Substitutions in a nanobody directed at a Pedobacter lipocalin-like protein

The target is a lipocalin-like domain-containing protein from Pedobacter: MKKQLTFATMLLLFMAGIATGCKKETGADRSLKKKIEGKWQVSKVETTIEGTAMTTYTGIPTDFFEFRNDDNDQVEVSIGAQRTLGTYATLANDDLNLSLSGKILKSVVNTITDNKFEFTATVEGSSPKEVRKYYLSR

The starting nanobody, numbered sequentially along its chain, is: EVQLVESGGGVVQPGGSLRLSCVASRIIFRLRLMAWYRQTPGNQRDWLATINRRGFAEYADSVKGRFTVSRDNAKNTVYLQMNSLRPEDTALYYCRDLYRDYWGQGTLVTVSS

Every structure and binding outcome described here comes from computational prediction rather than measurement.

The first design carries L33V in CDR1, and its predicted effect on binding is negative. In the parent, the best design so far, L33 rests against A89 on a target strand. Valine is shorter and branches nearer the backbone, so it may fit less well in this setting, although the variant has no reliable pose in which to check.

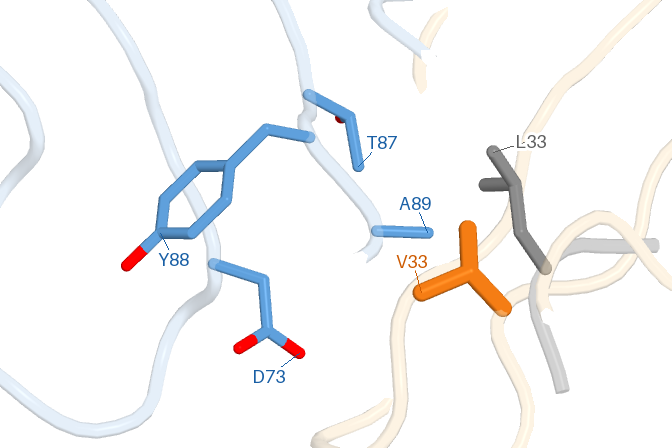
Close-up of L33V near target D73, T87, Y88 and A89, with the old side chain gray, the new one orange and target residues blue. In every panel, a dashed line is a polar contact in that particular model; some don't hold up in repeat predictions, and the text doesn't count them.

With T50S in CDR2, the binder is predicted to underperform the parent. T50 lies against target S99. Serine keeps the hydroxyl but lacks the methyl group, which suggests a role for that small piece of packing, though the variant cannot be placed with confidence.

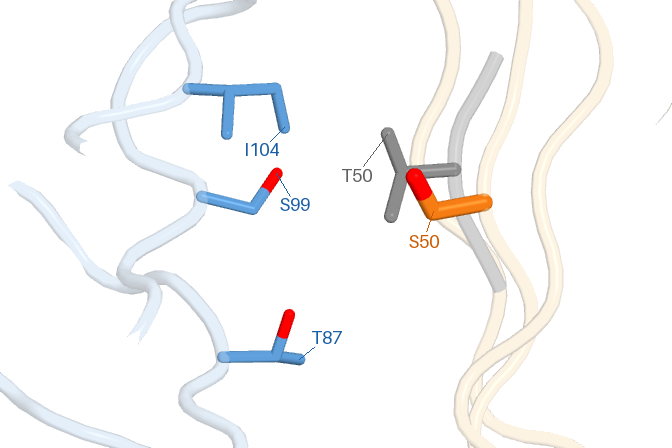
Close-up of T50S with target T87, S99 and I104.

The N52T substitution, also in CDR2, lowers predicted affinity. N52 hydrogen-bonds to the backbone of target N72 and packs against T87. No dependable pose emerges, but the shorter threonine may be unable to reach that loop backbone as the amide does.

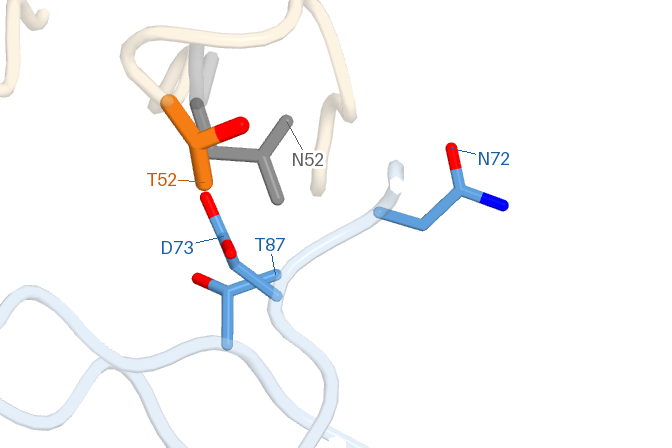
Close-up of N52T with target N72, D73 and T87.

The computed effect of N52H+R96N+D101Q is negative, and the binding mode becomes uncertain. Besides replacing N52, this design neutralizes CDR3 residues that form salt bridges in the parent, R96 with target E124 and D101 with target K106. Each also lies near a like charge, but relieving that repulsion may not repay the lost pairing. The separate contributions are unresolved.

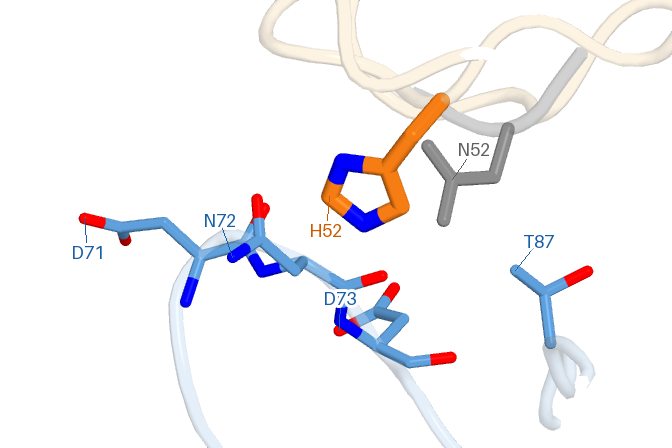
Close-up of N52H with target D71, N72, D73 and T87.

Carrying R54L in CDR2, the binder falls short of the parent in predicted binding. R54 leans on target N72, in a loop that includes D70, D71 and D73. A positive side chain plausibly suits this acidic stretch better than leucine, though the variant gives no trustworthy pose.

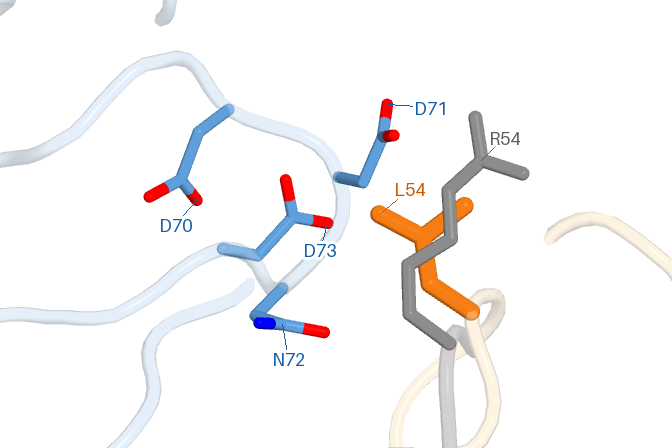
Close-up of R54L with target D70, D71, N72 and D73.

The Y99N substitution in CDR3 greatly raises predicted affinity. Y99 only grazes target T90, L91, A92 and N97, and asparagine makes similarly light contact from A89 to A92. The larger changes lie nearby: binder L98 now packs against target N97 and binder D101 hydrogen-bonds to it, while binder F56 leaves target Q74. Removing the bulky ring may let CDR3 settle against the strands. This design becomes the parent.

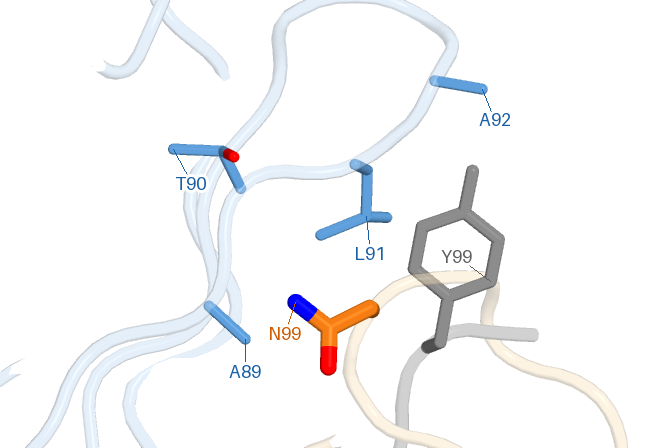
Close-up of Y99N with target A89, T90, L91 and A92.

On this background, the modelled effect of L33V+E58D+R96K is positive. V33 keeps the contacts that leucine makes with target T87 and A89 and adds D73. In CDR2, D58 hydrogen-bonds to the backbone of target G102, whereas E58 bonds to S99. K96 preserves the salt bridge to target E124 without, in this model, the close approach to K106.

Elsewhere, binder T50 packs on and hydrogen-bonds to target S99, and binder D101 meets target L91, while binder L98 loses its packing on target N97. No substitution can take the credit alone. Since L33V is unfavorable in the starting sequence, either its effect depends on context or its companions outweigh it. All three are carried forward.

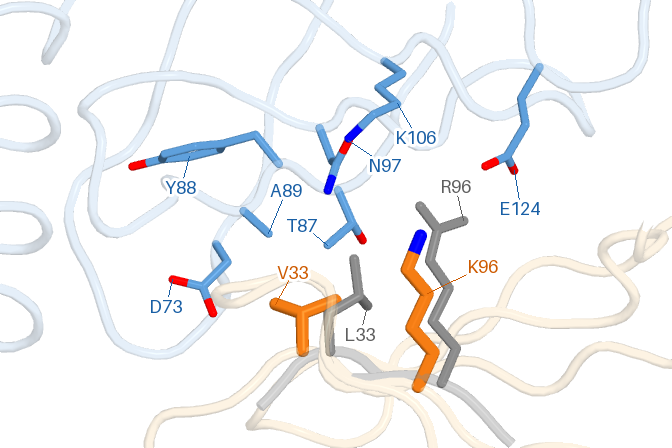
Close-up of L33V and R96K with target D73, T87, A89, K106 and E124.

A design with R100S in CDR3 roughly matches the parent in predicted binding. R100 packs against target E25 and A92 and forms salt bridges with E25 and D29, whereas serine merely brushes L91. Binder D101 also loses its contacts with target L91 and N97, while binder N52 gains packing on target N72. The arginine's salt bridges apparently add little net benefit. The parent is retained.

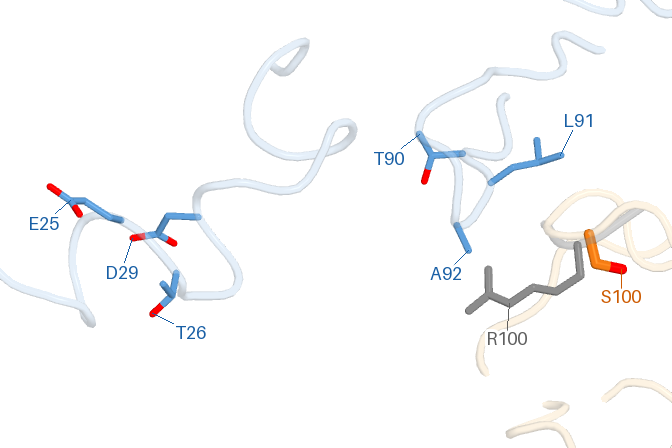
Close-up of R100S with target E25, D29, L91 and A92.

The V33P substitution severely compromises predicted affinity and leaves no credible pose. V33 sits against target D73, T87 and A89. Proline restricts the backbone and removes its amide hydrogen, which may distort the end of CDR1 and disturb this packing.

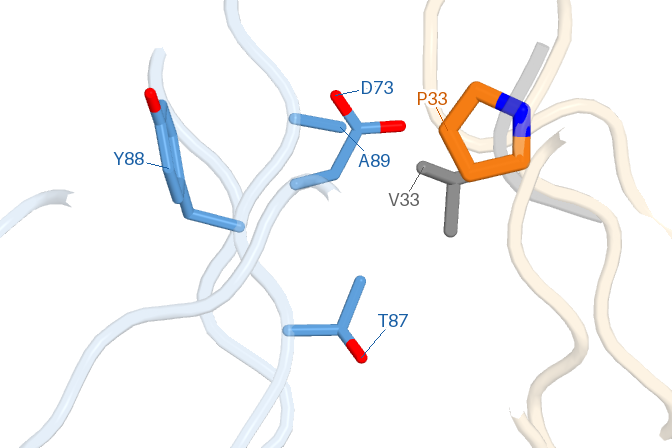
Close-up of V33P with target D73, T87, Y88 and A89.

The predicted effect of D58Y+R100A+D101L is strongly negative, with no settled binding mode. A bulky ring replaces the aspartate that bonds to the target G102 backbone. Leucine at 101 might still pack on target L91, but it can neither hydrogen-bond to N97 nor pair with K106. Because position 100 tolerates serine, the aspartate replacements are the likelier causes, though neither is isolated.

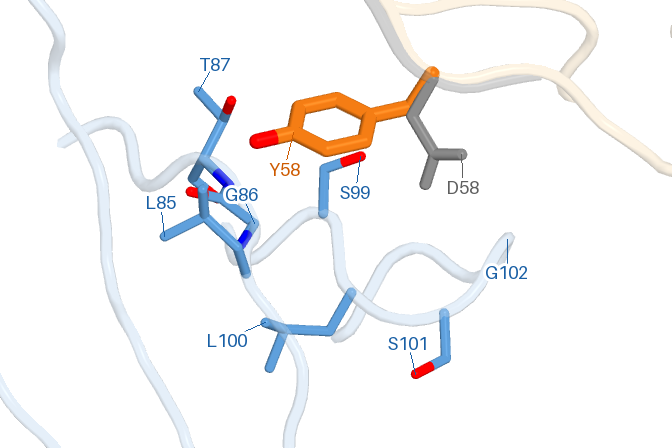
Close-up of D58Y with target S99, L100, S101 and G102, the variant laid onto the earlier design's pose.

With R100M, the binder is computed to bind about as well as the parent. Methionine gives up the salt bridges to target E25 and D29 and barely reaches L91. Since both a small polar residue and a long nonpolar one are accepted, this position seems peripheral to binding. R100 stays in the parent.

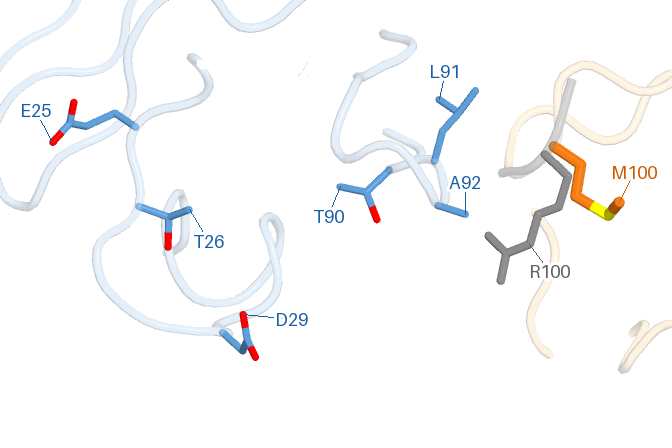
Close-up of R100M with target E25, D29, L91 and A92.

The D58V+R100K+D101S combination sharply reduces predicted affinity, and no convincing pose is found. Lysine conserves the charge at a tolerant position, so suspicion again falls on the aspartates. Valine has no polar group to offer the target G102 backbone, and serine cannot form a salt bridge with target K106. Either loss, or both, could be responsible.

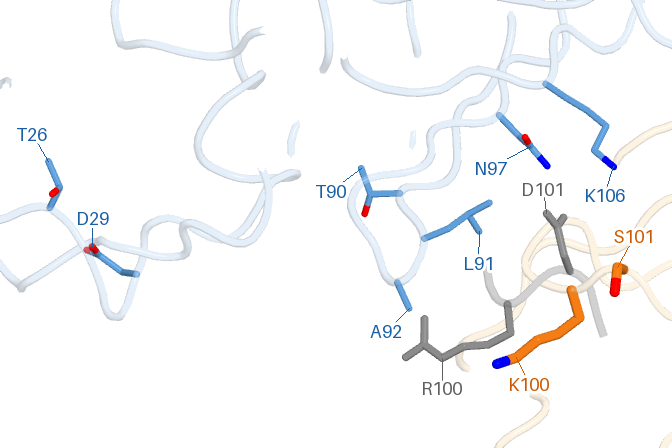
Close-up of R100K and D101S with target D29, L91, N97 and K106.

The effect of F29S in CDR1 is predicted to be positive. Neither phenylalanine nor serine makes steady contact with the target. Elsewhere, binder T50 gains packing on target T87 and binder N99 on target A89, while binder R53 loses a hydrogen bond to the backbone of target D70. An indirect change in loop shape is possible, but the contacts do not establish a cause. This design becomes the parent.

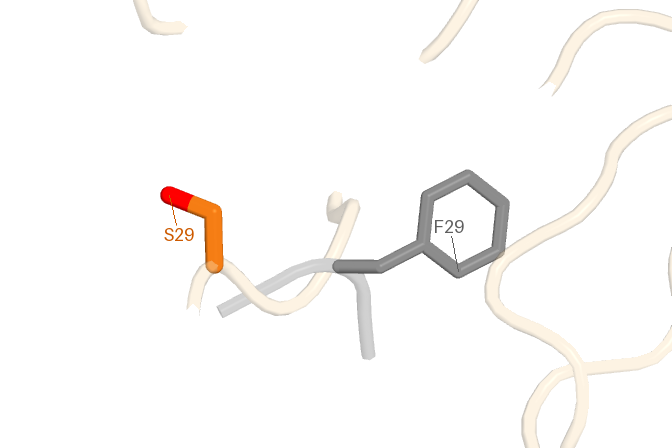
Close-up of F29S, with the old binder laid onto the new pose and no target residue close enough to be drawn.

The binder carrying V33G falls far below the parent in predicted binding and cannot be reliably positioned. Glycine removes the side chain that rests on target D73, T87 and A89, and it loosens the backbone. Together with the proline result, this suggests that the site needs an aliphatic side chain on an undistorted backbone.

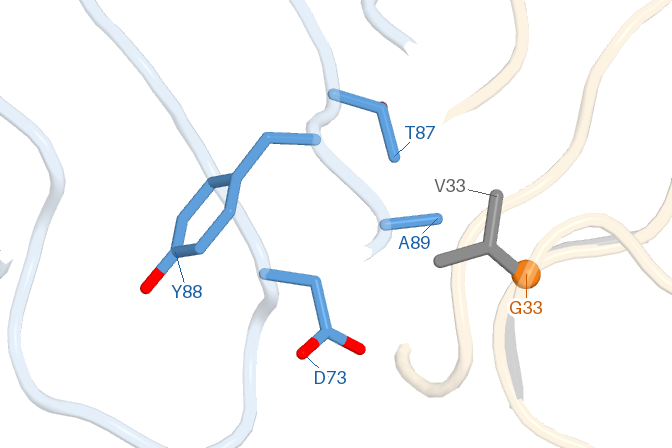
Close-up of V33G with target D73, T87, Y88 and A89, the variant laid onto the earlier design's pose.

The T50S+N52M+F56L combination in CDR2 greatly weakens predicted affinity, leaving the pose undetermined. It removes the threonine methyl beside target T87 and S99, the amide that bonds to the target N72 backbone, and the aromatic ring lying on target L85 and G86. The result agrees with the earlier losses at positions 50 and 52, but the share due to F56L is unknown.

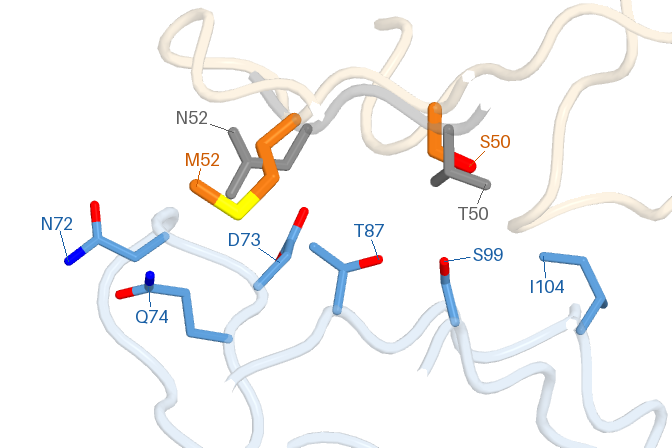
Close-up of N52M and T50S with target N72, D73, T87 and S99.

The modelled effect of L98S in CDR3 is strongly negative. L98 hydrogen-bonds through its backbone to target N97, whereas S98 only skims A89, L91 and N97. The salt bridge from binder K96 to target E124 and the hydrogen bond from binder D101 to target N97 also disappear. Serine has the same backbone groups, so the leucine side chain probably helps hold CDR3 in the shape these contacts require.

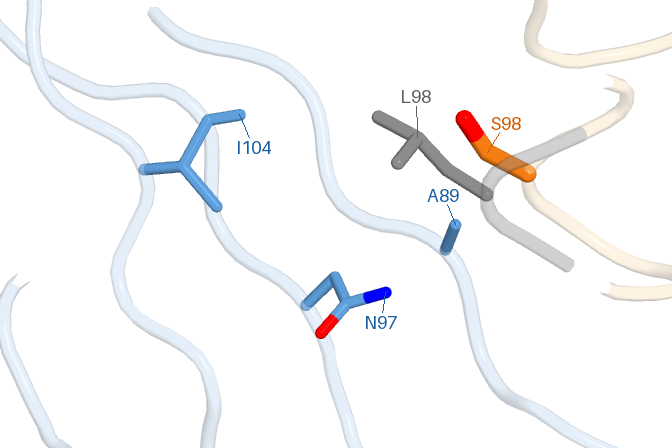
Close-up of L98S with target A89, N97 and I104.

The best design overall is F29S+L33V+E58D+R96K+Y99N, which has a confidently modelled interface and is predicted to bind far better than the starting nanobody: EVQLVESGGGVVQPGGSLRLSCVASRIISRLRVMAWYRQTPGNQRDWLATINRRGFADYADSVKGRFTVSRDNAKNTVYLQMNSLRPEDTALYYCKDLNRDYWGQGTLVTVSS

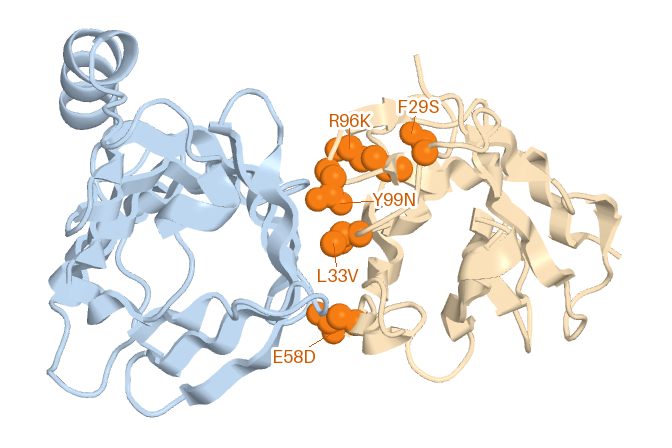
The final complex, with the target pale blue, the binder pale orange and side chains that differ from the start as orange spheres.

The predictions favor a binder that packs closely on the target's strands and meets the adjoining loops with polar groups. Against target T87, A89 and S99, they favor an aliphatic residue at binder position 33, valine in the final context, and threonine at 50. The acidic target loop suits N52 for backbone hydrogen bonding, R53 for salt bridges to D71 and D73, and R54 alongside N72. Binder F56 covers target L85 and G86, while framework W47 lies on target G102 and I104 and framework Y37 bonds to target E124. Positions 37, 47 and 53 are never varied, so their roles rest on contacts alone.

In CDR3, the predictions favor a positive residue at 96 facing target E124, leucine at 98, and aspartate at 101 facing target N97 and K106, although 96 and 101 are varied only in combinations. Asparagine is strongly preferred to tyrosine at 99, where it bonds to the target T90 backbone in the final model. Position 100 is permissive, and serine is preferred to phenylalanine at 29, away from the interface. An acidic residue at 58 is the cautious choice, though it shows no steady contact in the final model. The predictions argue against glycine or proline at 33, serine at 50 or 98, replacing N52, leucine at 54, and removing the acids at 58 and 101 together.